# Reviewing a minibinder against dTDP-4-dehydrorhamnose 3,5-epimerase

A glycine sat in the middle of the binding site on this dTDP-4-dehydrorhamnose 3,5-epimerase from Alphaproteobacteria. Glycine is fairly uncommon in β-strands, and its lack of a side chain leaves room above the sheet. The starting design, a 64-residue minibinder, laid its fourth strand alongside the strand that held it.

Target sequence: MLNVTKTTLPEVLILEPRKFEDNRGFFSETYNLKRAQDMAGIPTNFVQDNVSLSKKKGTVRGIHFQKPPFAQDKLVRVLKGRILDIAVDLRQGSPNFGQSVGVELSSDNFLQLFIPKGFGHAFCTLADDTEVQYKVTDYYTPEHDAGIIWNDETLNIQWPFPKESLLLSEKDQILPPFSELHDFFTYEQVRL

Starting binder: MKITIKVRIFRRNGRLWAKISARWRDRRGVLIFHNKLVSSRNPREFLRKYREALRIFRRELRRR

Modelled complex:
């Protein structure tokens, strides 16, 4: 019912739900709490679902995280369209600190990305009218909302379009650089 | 399968830095990338870390 693959940042997981196809289309369990926990060790406390519509391809959202004690795990899927979905390891002491992975998610490939607490999140849309849904494990808490500038030279995120063609909010264009990141997240040696 | 690896080496704040980026499509045709950073103030330690970082990509390629 669910296929799970580790990315090259092994705490960041690709989930592929099974689709049952017939002459009408398809059916899929896109989220099953017990199955996600049993197959992938994903937390069981998703409490809020969000959706966004980005009208133009080349729309960038991120790099975002929510600070402790209101840190969020995220489970991201695409309802319509395509994104490059990106996770950045922000855990102090991590062997992968400041590294990032990106995965193409679409309504066609039906993949989901699990981004655990301690990772920054961004995406870039690859199609017009892209709809992204994600589940989070803590409520939106604006006083703890934080981020890193999208074009940070140290992180050097590989955007799929020329930087001058990307569309970002004003807020995302004034986020601080990675070099100013406080020790919000600490790497834990316990491995899954 | 074909993987593209880009490396940029520079000096900043008394340290040597290497930005290493790998990009490929997996068996499903899905675009995947990984960006990795290594640094050290000591050139010998830097080269050791840099070589180890490249070995890790070769290991990951075998898993794909």
């Amino acid at each position: 019912m669910l296929n799970v693959t580790k990315t090259t940042l092994p705490e960041v997981l690709i989930l592929e739900p099974r689709k049952f196809e017939d002459n009408r289309g398809f059916f899929s369990e896109t989220y099953n709490l017990k199955r996600a926990q049993d197959m992938a060790g994903i937390p069981t406390n998703f409490v809020q679902d969000n959706v966004s519509l980005s009208k133009k391809k080349g729309t960038v959202r991120g790099i975002h995280f929510q600070k402790p004690p209101f840190a969020q795990d995220k489970l991201v899927r695409v309802l319509k369209g395509r994104i490059l979905d990106i996770a950045v390891d922000l855990r102090q002491g991590s062997p992968n600190f400041g590294q990032s992975v990106g995965v193409e998610l679409s309504s066609d490939n039906f993949l989901q990305l699990f981004i655990p607490k301690g990772f920054g999140h961004a995406f870039c849309t690859l199609a017009d009218d892209t709809e992204v849904q994600y589940k989070v494990t803590d409520y939106y808490t604006p006083e703890h909302d934080a981020g890193i500038i999208w074009n940070d030279e140290t992180l050097n995120i590989q955007w799929p379009f020329p930087k001058e063609s990307l569309l970002l909010s004003e807020k995302d264009q004034i986020l601080p650089p990675f070099s100013e990141l406080h020790d919000f997240f600490t790497y834990e040696q316990v491995r899954l | 399968m074909k993987i593209t690896i880009k490396v940029r080496i520079f000096r900043r704040n008394g340290r040597l830095w290497a930005k290493i980026s790998a990009r490929w499509r997996d068996r499903r045709g899905v675009l995947i990338f990984h960006n990795k950073l290594v640094s050290s103030r000591n050139p010998r330690e830097f080269l050791r870390k840099y070589r180890e970082a490249l070995r890790i990509f070769r290991r990951e390629l075998r898993r794909r």

Nothing was measured at the bench: all structures and effects on binding were predicted by a model.

At the start, binder L31, F33 and N35 paired backbone to backbone with target E104, G102 and S100, respectively. Binder F33 also rested against target L84, I86 and V101, while binder H34 hydrogen-bonded to target T8 and Q99. Salt bridges joined binder R12, R25 and R28 to target E153, E104 and E16, in that order. Each mutant was made from the best design at the time, called the parent sequence, and compared with it.

## R8N/R12L

R8N/R12L versus the parent sequence gave a large advantage in predicted binding to the parent. Binder R8, in strand 1, had no stable contact, whereas R12, in strand 2, had a salt bridge to target E153 that leucine cannot form. Losing it may have contributed, but the mutant could not be placed reliably on the target, and the substitutions could not be judged separately. Neither was kept.

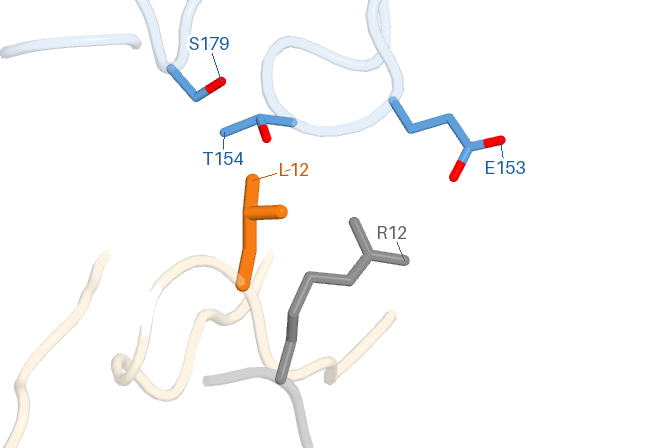
R12L near target E153, T154 and S179, with the old side chain in gray, the new one in orange and target residues in blue. Dashes in these pictures mark polar contacts in a single prediction; some don't hold up in repeat predictions, and the text doesn't count them.

## R8N/L31K/H34L

The R8N/L31K/H34L change was predicted to hurt binding badly, and it yielded no trustworthy complex. In binder strand 4, leucine could not reproduce the hydrogen bonds from H34 to target T8 and Q99. Binder L31 had bonded to target E104 through its backbone, which lysine could in principle do too, but placing a positive charge near that glutamate did not rescue the combination. The parent sequence stayed.

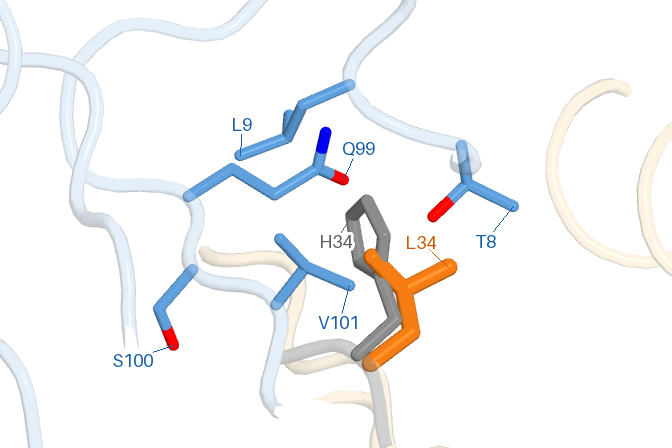
H34L with target T8, L9, Q99, S100 and V101.

## R25K/H34Q/K36Q

R25K/H34Q/K36Q in the binder, compared with the parent sequence, produced looser predicted binding and was dropped. In strand 3, K25 kept the charge of arginine but lost the salt bridge to target E104, perhaps because lysine is shorter and has fewer hydrogen-bond donors. Binder Q34 only grazed target T8, Q99 and S100, without the bonds histidine had made. Binder Q36 lay against target Q99 as lysine had, so the other two substitutions seemed likelier causes.

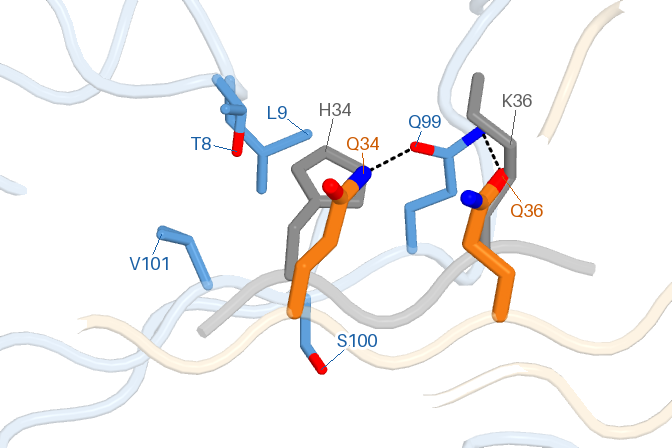
H34Q/K36Q beside target T8, L9 and Q99 to V101.

## V30I/F33G/H34Q

Between V30I/F33G/H34Q and the parent sequence, the predicted advantage lay heavily with the parent, which was retained. All three substitutions fell in binder strand 4, and no dependable bound arrangement emerged. V30I modestly enlarged a side chain touching target E104 and L111. F33G removed the ring covering target L84, I86, V101 and G102 and put a flexible residue in the paired strand, making it a plausible but unproven cause.

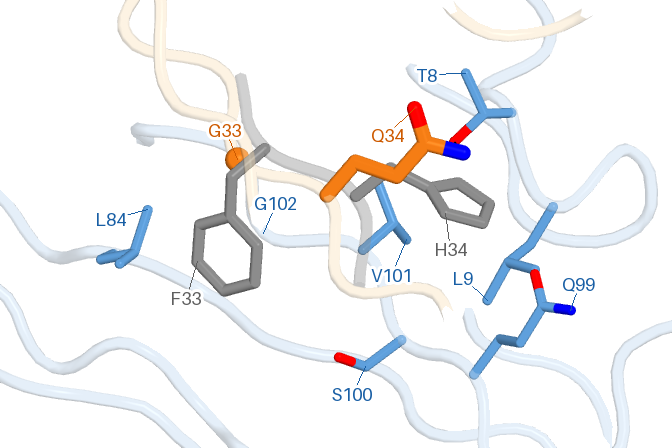
F33G/H34Q with target T8, L84 and Q99 to G102.

## R25K/R28Q/F33N

The R25K/R28Q/F33N change severely hurt modelled binding and was discarded. The binder's position became uncertain, leaving only the old contacts as a guide. Asparagine offered a small polar amide where F33 had met hydrophobic target side chains. Glutamine at binder loop position 28 lacked the charge for a salt bridge with target E16, and R25K again altered the partner of target E104.

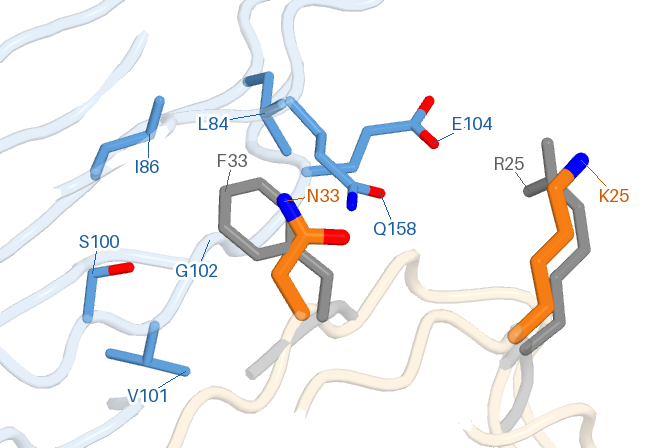
F33N and R25K near target L84, I86, G102, E104 and Q158.

## R8N/R12K/H34R

Compared with the parent sequence, R8N/R12K/H34R produced weaker computed binding and was not adopted. Binder R34 kept the hydrogen bonds to target T8 and Q99 and also reached the backbones of T8 and S100. However, binder K12 no longer engaged target E153, N8 made no lasting contact, and binder S21 and W24 came away from target Q158 and T8, respectively. Those losses may have outweighed the new bonds.

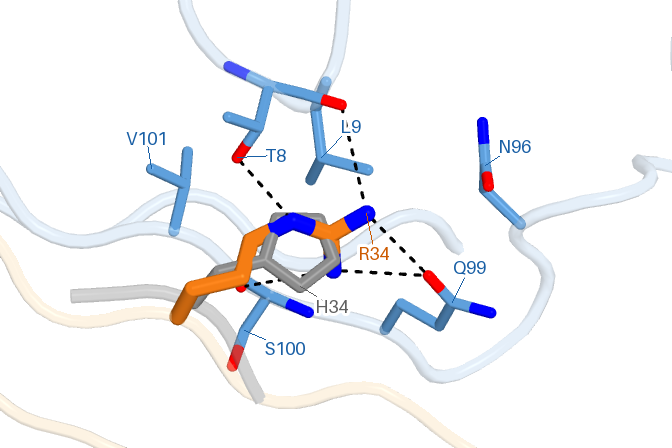
H34R among target T8, L9, N96, Q99, S100 and V101.

## R8Y/H34M/K36L

Setting R8Y/H34M/K36L against the parent sequence left the parent far ahead in predicted binding, so it remained. Methionine and leucine put nonpolar groups where binder H34 and K36 had met the polar target residue Q99, possibly a poor match. With no credible model of the complex, the role of tyrosine at the previously unengaged binder position 8 was unknown.

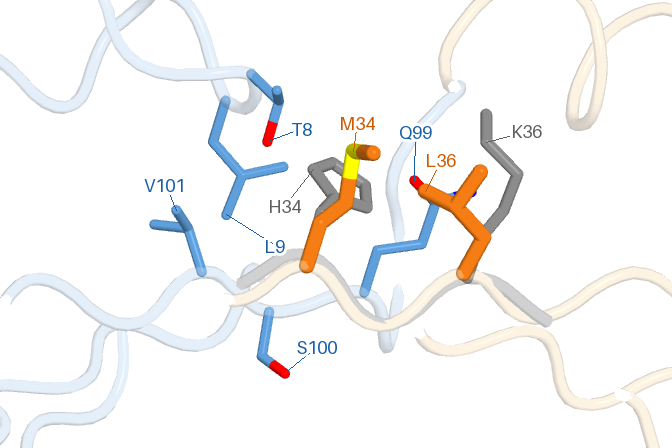
H34M/K36L next to target T8, L9 and Q99 to V101.

## R8H/K19P

The R8H/K19P change was predicted to help binding, and this mutant became the parent sequence. Binder H8 lay against target E153 and hydrogen-bonded to it, where arginine had found no partner. In strand 3, P19 stayed against target N156 but gave up lysine's bond to the E153 backbone.

Nearby, binder F10 met target E153, while binder W17 touched target T154 and binder R12 hydrogen-bonded to it. Proline usually suits strands poorly, yet the shorter side chains may together have let the sheet settle against this target loop. Neither was tried alone.

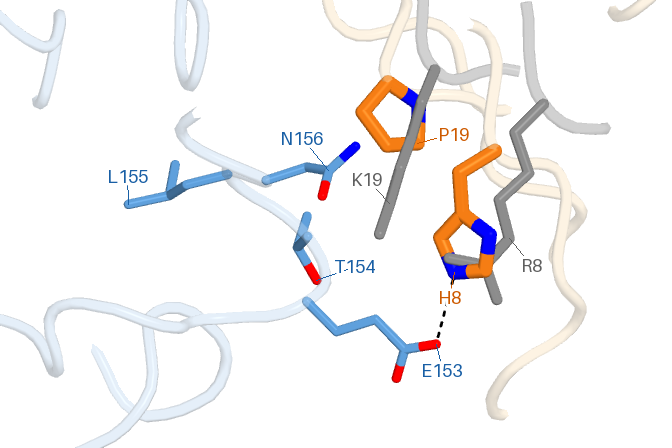
K19P and R8H beside target E153, T154, L155 and N156.

## S21R/R23L/N35S

S21R/R23L/N35S produced tighter predicted binding than the parent sequence, and all three substitutions were carried forward. In strand 3, R21 kept serine's contact with target Q158 and reached N156 with a hydrogen bond. Binder L23 settled against target Q158 and P160, where arginine had made no steady contact; a proline ring is a natural nonpolar partner for leucine.

Binder S35 preserved the strand pairing with target S100 but lacked the bonds that N35 had by then formed to the target L155 and N156 backbones. Binder L31 gained contact with target L84 and L126, while binder H34 lost its bond to target Q99. The added packing may have paid for the lost bonds.

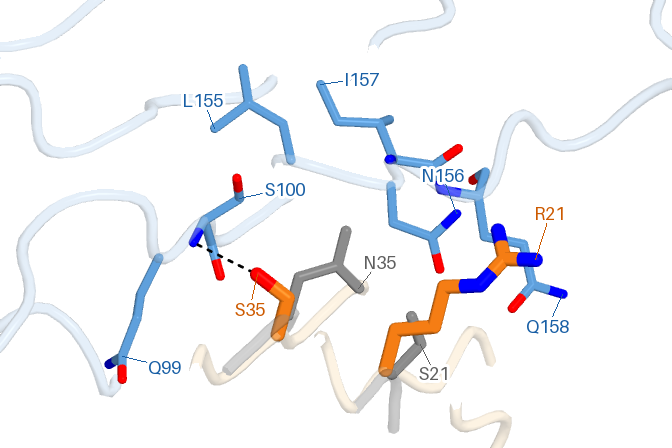
N35S and S21R with target Q99, S100 and L155 to Q158.

## F10Y/R21L/V30A

F10Y/R21L/V30A versus the parent sequence came out strongly for the parent in predicted binding, and the mutant was set aside. Binder L21 still touched target Q158 but could not hydrogen-bond to N156. Binder A30 scarcely reached target E104 and L111, against which valine had rested. In strand 2, Y10 traded phenylalanine's packing on target E153 and T154 for a bond to the E153 backbone, and binder H8 lost that glutamate. Any of the three substitutions could have contributed.

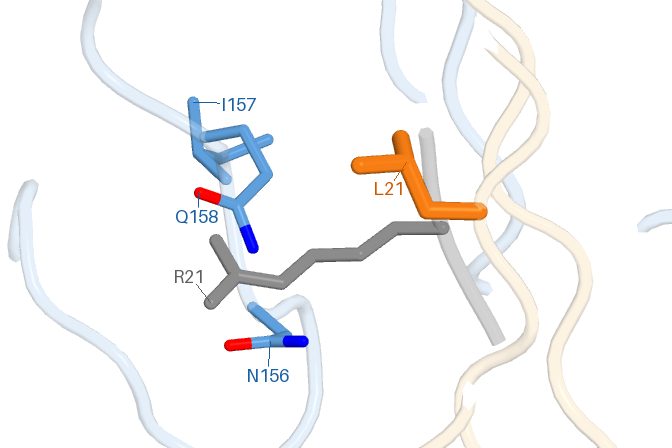
R21L with target N156, I157 and Q158.

## H8V/F10A/R25K

The H8V/F10A/R25K change greatly hurt computed binding and was rejected. Binder V8 and A10 no longer held target E153, and A10 also lost T154, suggesting that these side chains were too small to reach that part of the loop. Binder K25 again failed to bridge to target E104. Packing by binder L23 and L31 also thinned, so the losses spread beyond the substituted positions.

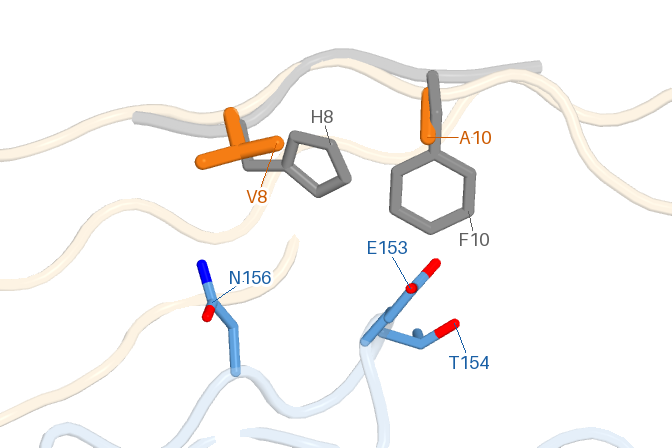
H8V/F10A near target E153, T154 and N156.

## K6R/V30E/F33Y

Relative to the parent sequence, K6R/V30E/F33Y produced tighter modelled binding and took its place. Binder Y33 retained the backbone pairing with target G102 and most of phenylalanine's packing, while adding a hydrogen bond to the target Q158 backbone. Its hydroxyl thus appeared to anchor the ring to the neighboring target loop.

Binder E30 exchanged valine's contact with target L111 for a hydrogen bond to N109, and stayed against E104 despite their like charges. In strand 1, R6 only brushed target Q158, where lysine had packed, and elsewhere binder L37 gained target F178. The new bonds offered a reasonable explanation, though no substitution was isolated.

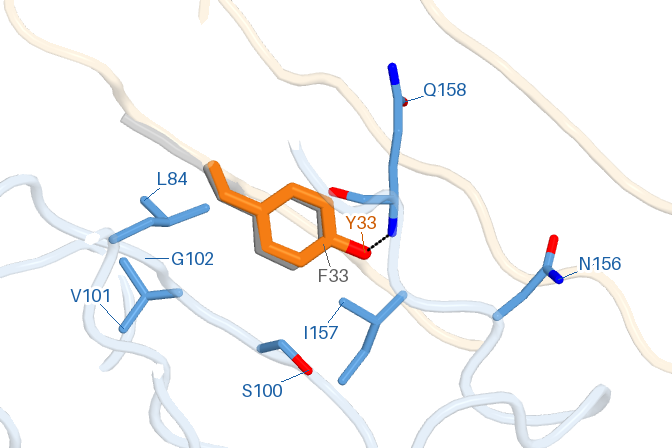
F33Y among target L84, S100, G102, I157 and Q158.

## R21S/I32M/E45R

For R21S/I32M/E45R against the parent sequence, the predicted binding advantage went to the parent, which was kept. Binder S21 hydrogen-bonded to target Q158 but surrendered arginine's hold on both the side chain and backbone of N156. Binder L37 also left target F178. Binder position 32 remained marginal to the interface and helix position 45 had no steady contact, making R21S the likeliest cause.

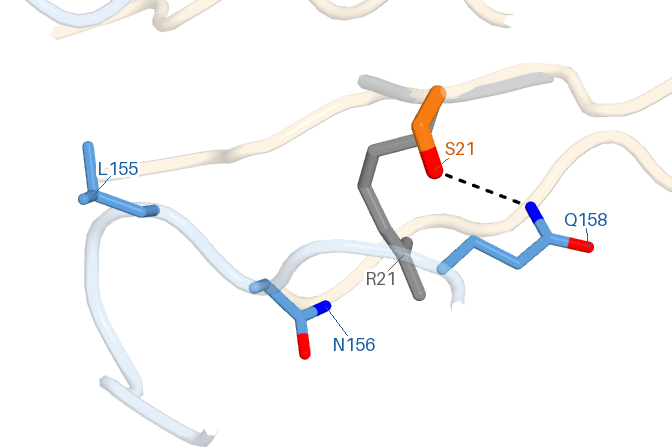
R21S beside target L155, N156 and Q158.

## W17F/Y33R

The W17F/Y33R change was predicted to hurt binding sharply, gave no reliable placement and went no further. W17F shrank the strand 3 ring that had rested on target T154. Y33R put a flexible, charged side chain where an aromatic ring had met target L84, G102 and I157. As with glycine and asparagine, loss of that ring was a plausible cause, although other substitutions accompanied it each time.

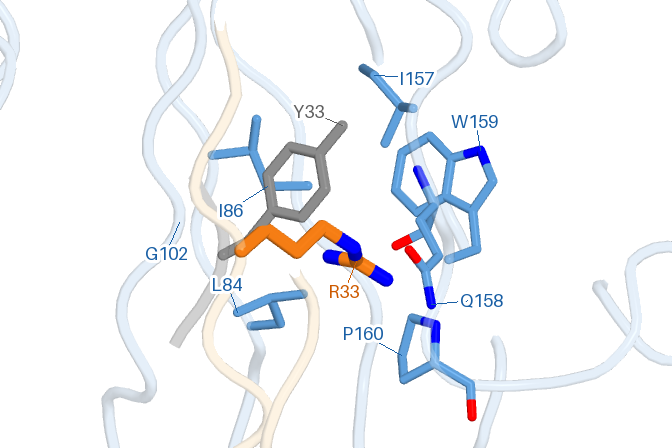
Y33R, overlaid on the earlier design's pose, with target L84, I86, G102 and I157 to P160.

## I32M/R63A

I32M/R63A in the binder, compared with the parent sequence, produced about equivalent predicted binding and did not replace it. In strand 4, M32 skimmed target G102 just as isoleucine had, and helix position 63 had no steady contact with either side chain. Binder H8 gained packing against target E153 and N156 without evident benefit.

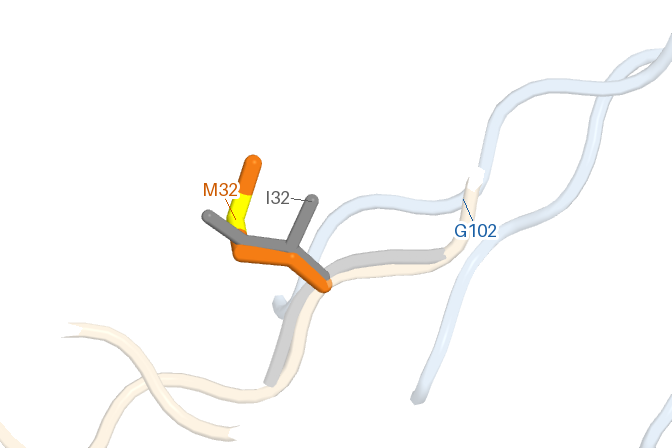
I32M next to target G102.

## N13G/R21S/I32M

N13G/R21S/I32M versus the parent sequence favored the parent in predicted binding, and the mutant was dropped. Binder loop position 13 had no stable contact before or after, and M32 remained peripheral. Binder S21 again exchanged target N156 for Q158, and binder L37 again lost target F178. Since I32M had been tolerated alongside R63A, the repeated pattern pointed to R21S, though an effect of glycine on the loop could not be excluded.

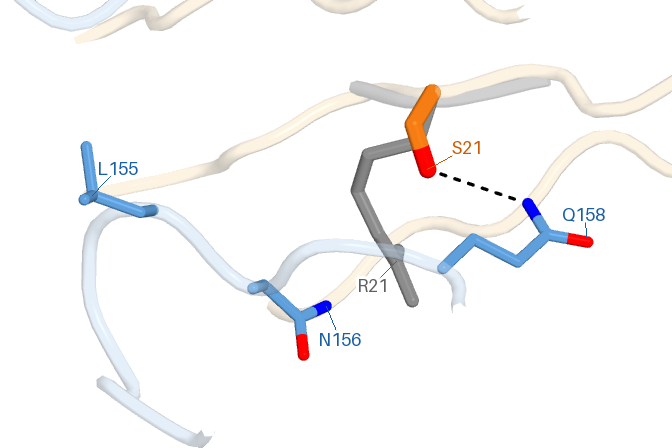
R21S with target L155, N156 and Q158.

## K6R/R8H/K19P/S21R/R23L/V30E/F33Y/N35S

The best design combined R8H/K19P, S21R/R23L/N35S and K6R/V30E/F33Y. Its predicted binding was far better than that of the starting binder, and its interface was modelled with confidence.

Final binder: MKITIRVHIFRRNGRLWAPIRALWRDRRGELIYHSKLVSSRNPREFLRKYREALRIFRRELRRR

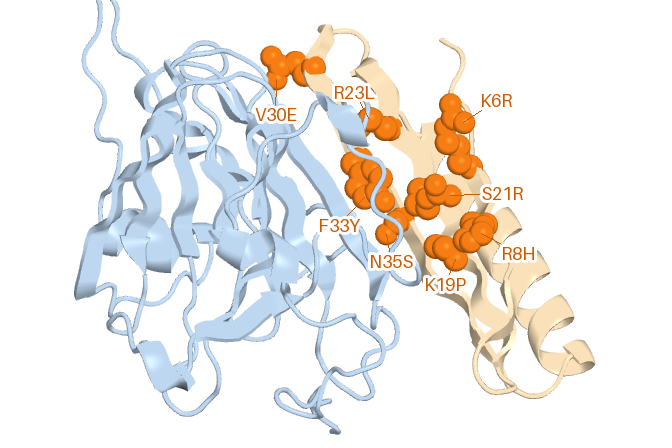
The whole final complex, with the target in pale blue, the binder in pale orange and side chains that differ from the start as orange spheres.

## What the predictions favored

The predictions favored a binder strand pairing with target E104, G102 and S100 through positions 31, 33 and 35. They preferred an aromatic ring at 33, against target G102 and L84, where tyrosine could also bond to the Q158 backbone. Around this core, the best binder used R25 to bridge to target E104, E30 to hydrogen-bond to target N109, H34 to rest on target T8 and L37 to reach target F178.

They also favored covering the target loop from E153 to P160. On the binder, this meant histidine at 8 and arginine at 12 for hydrogen bonds, aromatic rings at 10 and 17, a compact proline at 19, a long hydrogen-bond donor at 21 for target N156, and leucine at 23 against target P160. Binder positions 32 and 63 appeared tolerant.

Because substitutions always came in groups, these preferences remained inferences. On that footing, the predictions argued against removing the binder's rings at 33 or 10, shortening R21, replacing H34, or treating lysine as interchangeable with arginine at 12 and 25.